Mutating a minibinder against a death-on-curing family toxin

The target is a type II toxin-antitoxin system death-on-curing family toxin from Thiotrichales.

Target sequence: MAYVLLSVEQIEYLHEEVLYDGELSGLAGDKSLASVLARVEHRLTYGLINDVYELAATYATVLAVGHVFNDGNKRTAFTTMNVCLVLNGIDPQFDVIEAADILIEIAQGKKNEQDLAVWLRNRTTNN

Starting binder: MEEEELEEELEELRERMSEITEELQEERASGSSPSTIMRLVRRYVKYLVEYAWLARFRFGGRDFD

This is the structural model for those sequences.
């Protein structure tokens, strides 16, 4: 089954939507959103993403760890994850505070995208 | 805002997001255009951002960059 993927333009839109007043939009330093998304495409090419939960978790992880934006990196990661799930037919029904905590752990290197995929699967599967 | 009122608003936002998700599934099954799909996604995102914002206030302003 083919996944619906998110483009650079779509993720830039999501970034702008999550910013609070007074925060700085746009890319940090010499960061490249295209390079971060190439990591997702690479994993798809090599068969390392096997369901929609792994895809969504990969987007969230590369964005949360990559520090590509000036502000709102974890919020962008969270929002991108949710949009990825919705575009691929999943209605995410998980607690925002729990999601925030696991994304913080991912940014700290304490968890990885597989841990997040398991968590998503357990919170969004309705049998 | 009282905790009961906050929970009611959060539940209402969840319901609105779920309605859009159902509409998205129907539009995708119908082969609808990319622009139609993205219009629904933009609406979903507005509710999701509001939901996340209000949920933060329930727990004392957790700082989530």
């Amino acid at each position: 089954m083919a996944y619906v993927l998110l483009s650079v333009e779509q993720i830039e839109y999501l970034h702008e939507e999550v910013l609070y007043d007074g925060e700085l939009s746009g890319l940090a330093g010499d960061k490249s959103l295209a390079s971060v998304l190439a990591r997702v495409e690479h994993r798809l090419t090599y068969g390392l993403i096997n369901d929609v939960y792994e895809l969504a978790a990969t987007y969230a992880t590369v964005l949360a760890v990559g520090h590509v934006f000036n502000d709102g990196n974890k919020r962008t990661a969270f929002t991108t994850m949710n949009v990825c799930l919705v575009l691929n037919g999943i209605d995410p029904q998980f607690d925002v505070i729990e999601a925030a905590d696991i994304l913080i752990e991912i940014a700290q290197g304490k968890k990885n995208e597989q841990d997040l995929a398991v968590w998503l699967r357990n919170r969004t599967t309705n049998n | 805002m009282e905790e009961e009122e906050l929970e009611e608003e959060l539940e209402e936002l969840r319901e609105r997001m779920s309605e859009i998700t159902e509409e998205l599934q129907e539009e995708r099954a119908s082969g609808s255009s990319p622009s139609t799909i993205m219009r629904l996604v933009r609406r979903y995102v507005k509710y999701l951002v509001e939901y996340a914002w209000l949920a933060r206030f329930r727990f004392g302003g957790r700082d989530f960059d």

Every structure here is a prediction, and every verdict on binding comes from those models, not from measurement.

1. What does V45I+V49L do in the starting binder's second helix? Result: The design ranks lower. I45 reaches target Y13, T79 and V83 and keeps L14, but gives up E17, while L49 meets the same target E17 and V18 as valine did. Binder A55 loses target V96. The larger side chains may crowd the helix, so the starting design remains the template for further mutations.

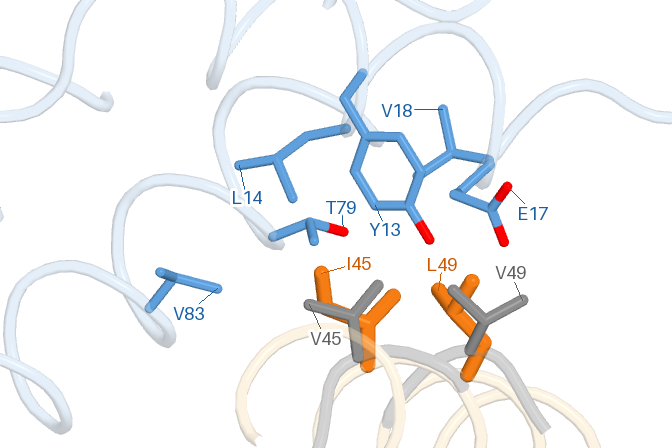
V45I+V49L near target Y13, L14, E17, V18, T79 and V83, with old side chains gray, new ones orange and target residues blue. Dashes in these pictures mark polar contacts in a single prediction; the discussion ignores those that don't recur across predictions.

2. How does S18Y+R56E+F64E, spanning both helices and the tail loop, fare? Result: It underperforms badly in silico, and the pose shifts. F64 lay against target K74, R75, F78, A100 and L103, whereas E64 only grazes K74. Y18 trades a hydrogen bond to target D91 for simple contact, and E56 leaves target Y20. Putting a charge into the largely nonpolar site around position 64 is a plausible cause, though it is not tested alone.

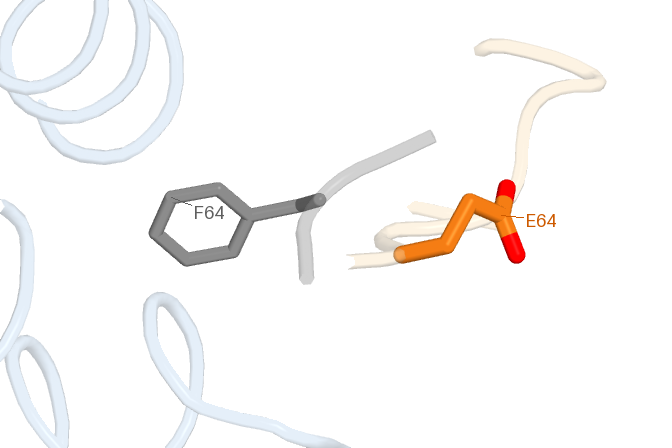
F64E, with the old binder overlaid on the new pose and no target residue near enough to draw.

3. What about R28Q in the first helix with a tail mutation, as R28Q+F64M? Result: The design ranks higher and becomes the template. Q28 preserves the hydrogen bond to the backbone of target L87. M64 retains target K74, R75, F78 and A100, though not L103, and neighboring binder D63 gains a hydrogen bond to target Y20 and a salt bridge with R75. Flexible methionine may let the tail settle differently, but either mutation could be responsible.

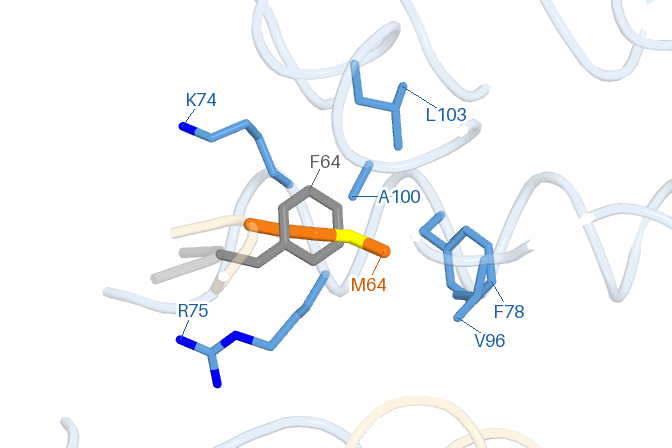
F64M among target K74, R75, F78, V96, A100 and L103.

4. How does Y44L+M64I, in the second helix and tail, compare? Result: The calculation disfavors it. L44 still touches target V86, as tyrosine did. I64 adds a backbone hydrogen bond to target R75 but loses F78, and binder V41 loses target L87. Short, branched isoleucine may suit the tail's site less well than methionine, although removing the tyrosine ring could also matter.

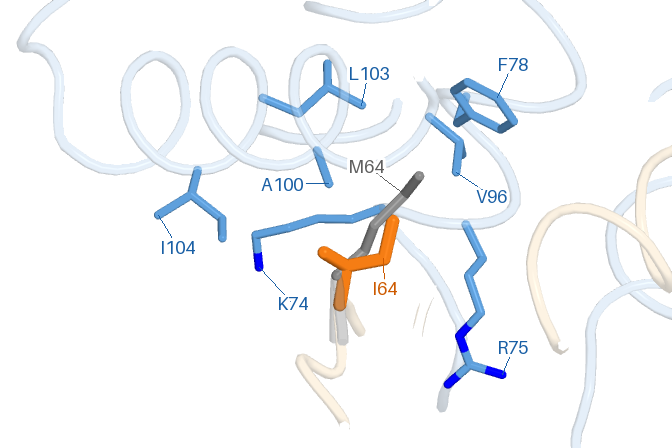
M64I with target K74, R75, F78, V96, A100, L103 and I104.

5. What happens with R42V+D63M+M64I, again in the second helix and tail? Result: This design ranks far lower. V42 keeps arginine's contact with target Y13. M63 still lies against target Y20 but cannot reproduce aspartate's hydrogen bond to it or the salt bridge with R75. I64 again misses target F78, and binder D65 loses G72 and K74. The loss of polar tail contacts may compound a poorer fit at 64.

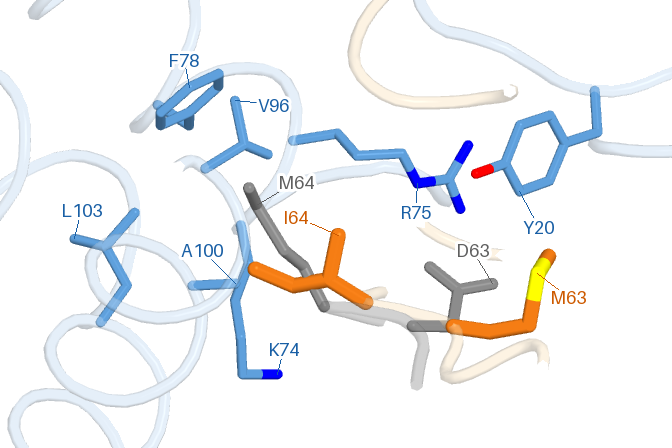
D63M+M64I beside target Y20, K74, R75, F78, V96, A100 and L103.

6. Does T21V+R56L, one mutation in each helix, change the ranking? Result: It outperforms the template in silico and replaces it. V21 keeps threonine's contact with target D91 and adds V86. Where R56 only brushed target Y20 and I97, L56 rests against V96, I97 and A100. Binder R62 also reaches target I104, while D63 leaves Y20. Both mutations bring nonpolar side chains to nonpolar surface, which probably explains their joint gain.

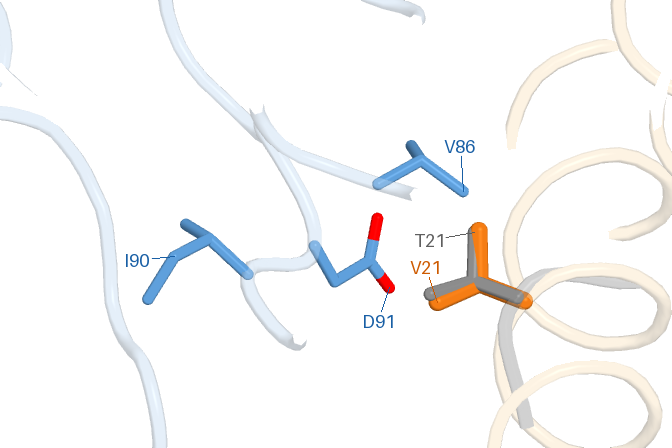
T21V next to target V86, I90 and D91.

7. Where does L56E+F57Y+R62P, around the end of the second helix, land? Result: It ranks below the template. E56 hydrogen-bonds to target Y20 but abandons V96, I97 and A100. P62 keeps target I104 while losing arginine's contact with A100 and salt bridge with D101. Position 57 makes no lasting target contact with either side chain, so the losses at 56 and 62 are the likelier explanation.

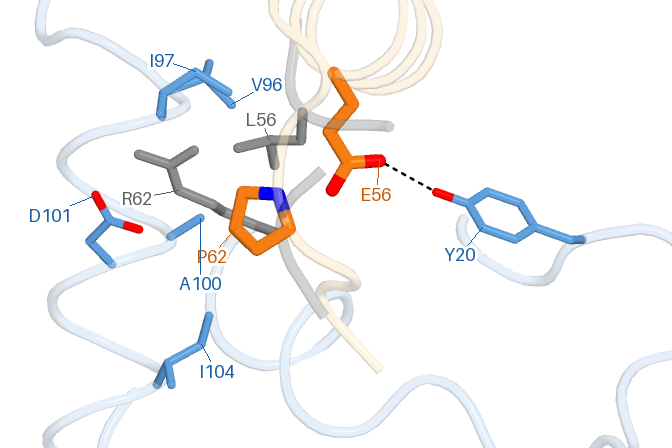
L56E+R62P with target Y20, V96, I97, A100, D101 and I104.

8. What is the effect of V49N+L56F+R62D in the second helix and tail? Result: The combination is disfavored by the calculation. N49 scarcely reaches target E17, against which valine rested, and F56 holds target I97 and A100 but not V96. D62 has no stable contact with the target. An acid here would be expected to repel target D101, arginine's former partner, though all three mutations shed contacts.

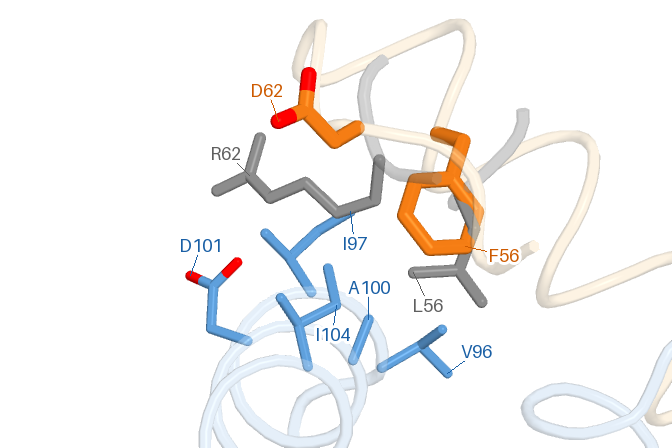
L56F+R62D near target V96, I97, A100, D101 and I104.

9. What comes of adding positive charge at the second helix's end and in the tail with F59R+D63K? Result: The ranking is essentially unchanged, and the template stays. Position 59 has no persistent target contact before or after. D63 only skims target K74 and I104 in this template, so K63 gives up little by touching neither. Binder D65 gains a salt bridge with target K74, while R62 loses I104.

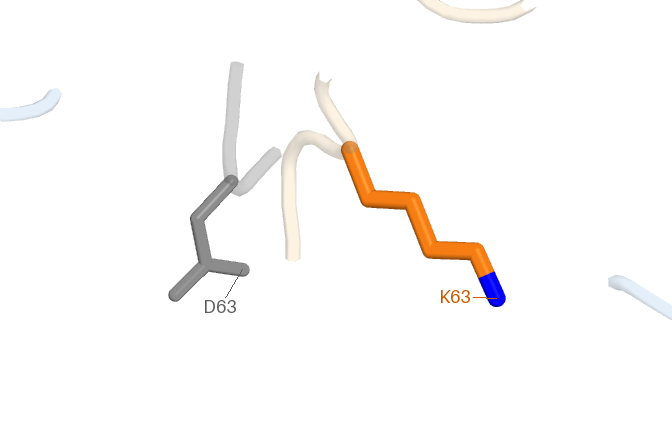
D63K, with the old binder overlaid on the new pose and no target residue within drawing range.

10. And the same tail mutation paired with one in the first helix, Q25K+D63K? Result: It ties with the template, which is kept. K25 leans on target G89 in place of glutamine's hydrogen bond to that backbone, and K63 again finds no steady partner. Binder R62 and M64 both lose target I104. These lost contacts do not show up in the outcome.

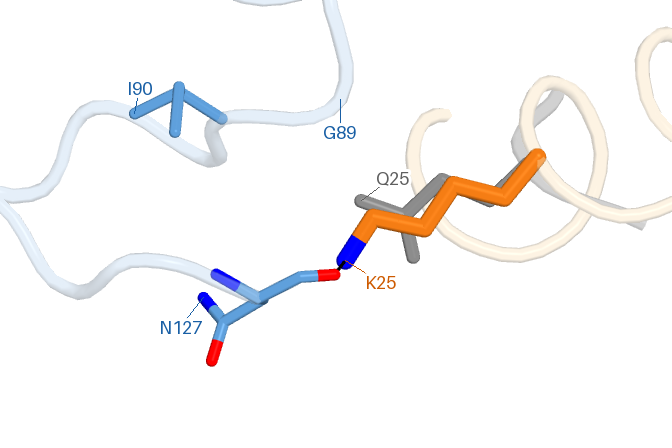
Q25K beside target G89, I90 and N127.

11. How does M38T+M64F+D65N, in the second helix and at the tail's tip, perform? Result: The calculation has no real preference, so the template stands. T38 loses methionine's contact with target Q10, while F64 adds F78 and L103. N65 gives up the salt bridge with target R75 but removes a negative charge close to E23 and D71, and its backbone hydrogen-bonds to N73, K74 and R75. Gains and losses may cancel.

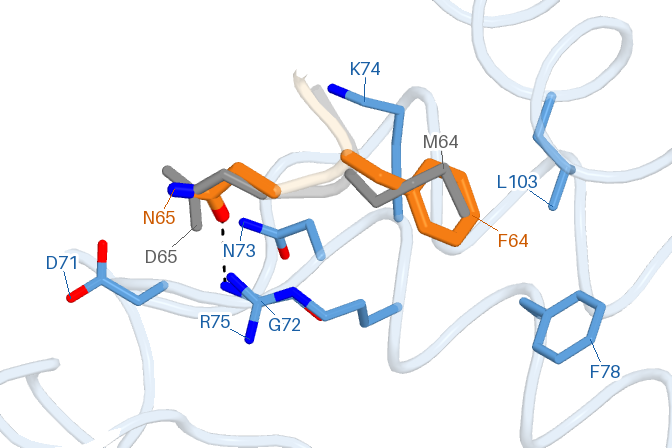
M64F+D65N among target D71, G72, N73, K74, R75, F78 and L103.

12. What follows from R14Q+V49I, one in each helix? Result: The design ranks about level and is not carried forward. R14 had no steady target contact, and Q14 only grazes target D91 and Q93. I49 adds target V18 to valine's contact with E17, while binder A55 loses V96. The extra carbon at 49 brings no evident benefit.

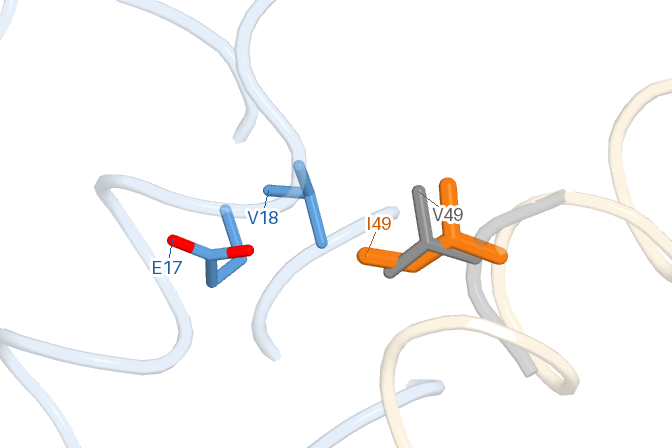
V49I against target E17 and V18.

13. How does L24I in the first helix fare with two mutations in the second, as L24I+A52L+A55Q? Result: The calculation favors this design, making it the new template. I24 keeps target V86. L52 settles against target F78, which alanine hardly reached, and Q55 contacts I97 where alanine met V96. Binder L56 loses target V96 and I97, but D63 gains a salt bridge with K74. Better filling of the space beside F78 may contribute, though no mutation is isolated.

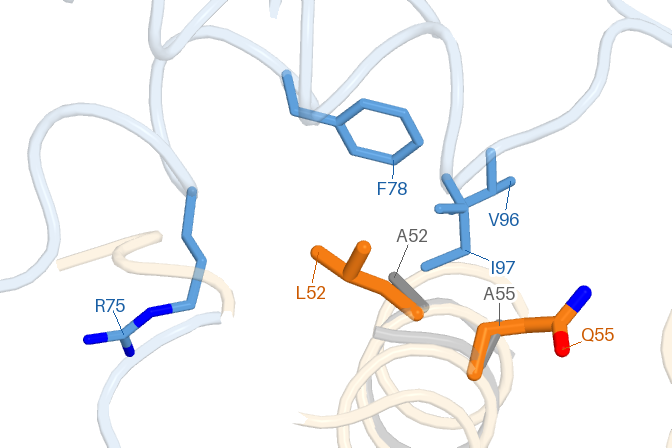
A52L+A55Q with target R75, F78, V96 and I97.

14. What does P34D+V49I+D63K, in the second helix and tail, do to this template? Result: It underperforms in silico. Position 34 has no steady target contact either way, and I49 keeps target V18 but loses E17. K63 forfeits aspartate's backbone hydrogen bond and salt bridge with target K74. D63K accompanied level results when that bridge was absent, so it may cost more now, but the other mutations could share the blame.

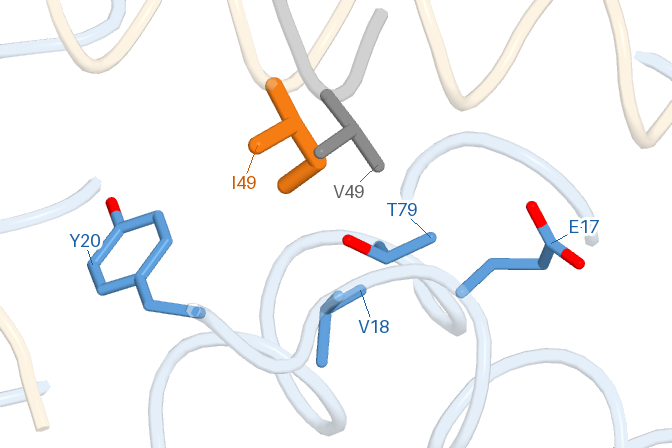
V49I near target E17, V18, Y20 and T79.

15. What if only the second helix changes, with V49I+F59R? Result: The pair ranks lower. I49 still meets target E17 and V18, and R59 touches target I97 as phenylalanine did. Elsewhere, binder Y44, W53 and R62 lose target V83, Y20 and I104, respectively, while M64 gains F78. Each mutation has appeared in a level design, and their own contacts do not explain this drop.

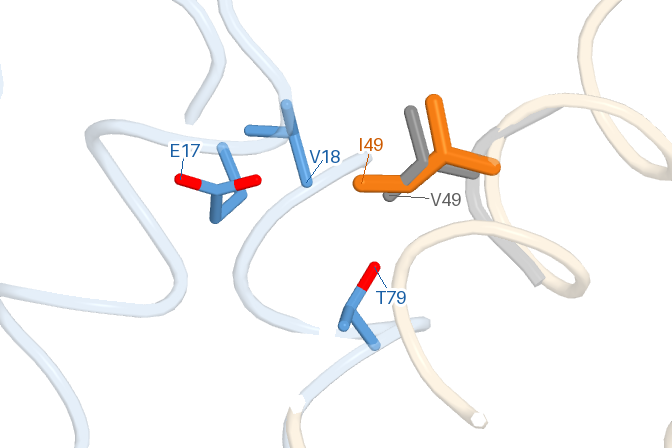
V49I with target E17, V18 and T79.

16. How does L52A+D63K, restoring alanine in the second helix and altering the tail, turn out? Result: The design is disfavored by the calculation. A52 touches target V96 instead of F78, and binder Q55 slips from target I97 to V96. K63 loses both bonds to target K74 and only brushes I104. This fits a useful role for leucine at 52, but the accompanying charge reversal prevents a clean test.

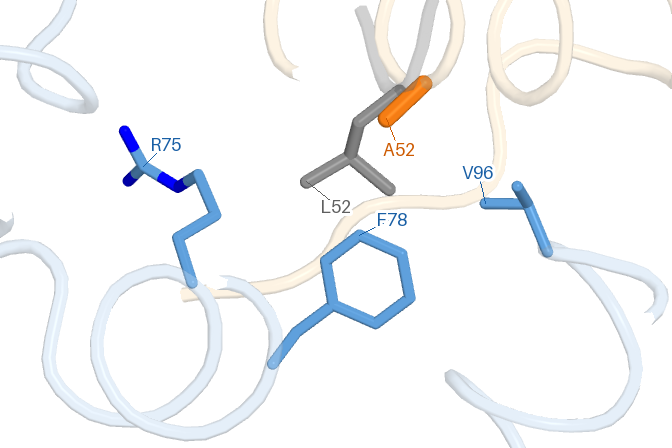
L52A beside target R75, F78 and V96.

17. What about E3K+D63P, near opposite ends of the binder? Result: It ranks beneath the template. Position 3 makes no stable target contact in either form. P63 loses aspartate's bonds to target K74 and merely skims A100 and I104, while binder R62 and M64 both lose I104. Proline lacks a charge and restricts the backbone, so it may disturb how the tail lies.

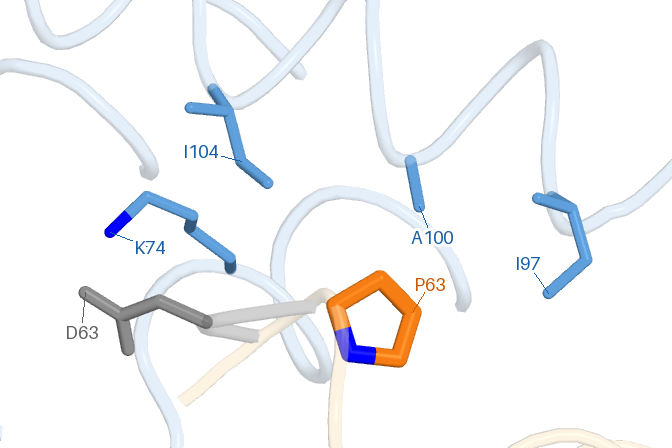
D63P with target K74, I97, A100 and I104.

18. What happens when M38E+W53N+F59R makes the second helix more polar? Result: It performs about the same in silico, leaving the template in place. E38 and N53 hydrogen-bond to target Q10 and Y20, which methionine and tryptophan simply touched. R59 keeps target I97 and adds a salt bridge with D101. Binder D63 loses its bridge with target K74 and M64 loses I104, perhaps offsetting the new bonds.

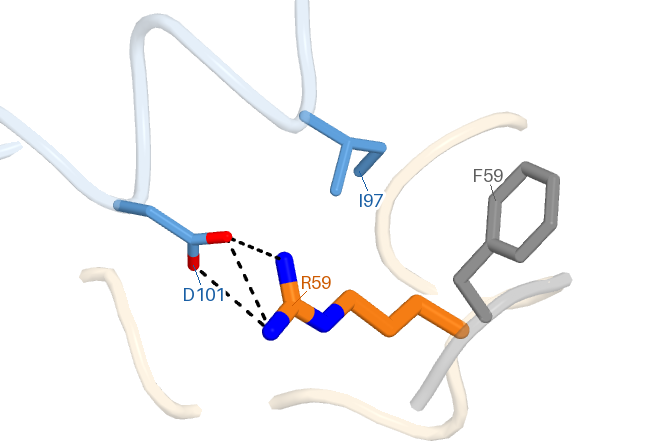
F59R next to target I97 and D101.

The best overall is design 13, which carries T21V+L24I+R28Q+A52L+A55Q+R56L+F64M. It ranks far higher than the starting binder, and its interface is predicted with confidence.

Final binder: MEEEELEEELEELRERMSEIVEEIQEEQASGSSPSTIMRLVRRYVKYLVEYLWLQLFRFGGRDMD

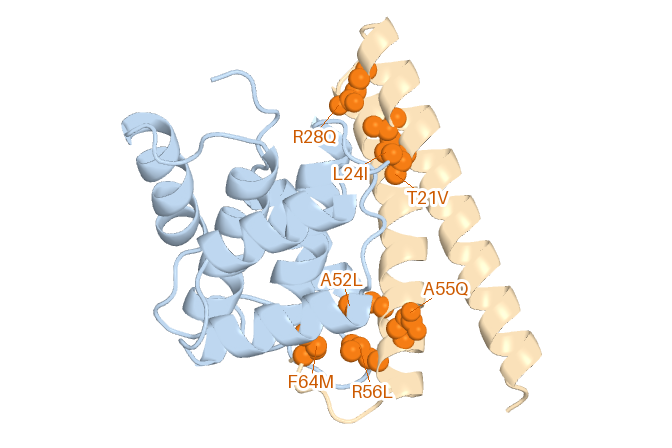
The whole final complex, with the target pale blue, the binder pale orange and side chains that differ from the start as orange spheres.

What does this target want from a binder? The predictions favor a largely nonpolar helical face with polar contacts along its edges, although mutations always came in groups and individual roles are inferred. In the second helix, binder V41, Y44, V45, L48 and V49 cover target L14, V18, F78, T79, V83, V86 and L87. No design with a larger or polar replacement at 45 or 49 ranks higher. Leucine is the preferred choice at 52, against target F78, and at 56, while Y51, Q55 and F59 cover target V96 and I97. In the first helix, small to medium nonpolar side chains at 21 and 24 meet target V86, and S18, Q25 and Q28 hydrogen-bond to target D91 and the backbones of G89 and L87.

In the tail, the models favor arginine at 62 facing target D101, aspartate at 63 near target K74 and R75, and methionine or phenylalanine at 64, between those basic residues and A100. Positions 38, 53 and 59 can take polar side chains with no net change. The choices to avoid, judging by the lower-ranked designs that contain them, are acids at 56, 62 or 64, isoleucine at 64, proline at 62 or 63, and replacing D63 where it forms a salt bridge.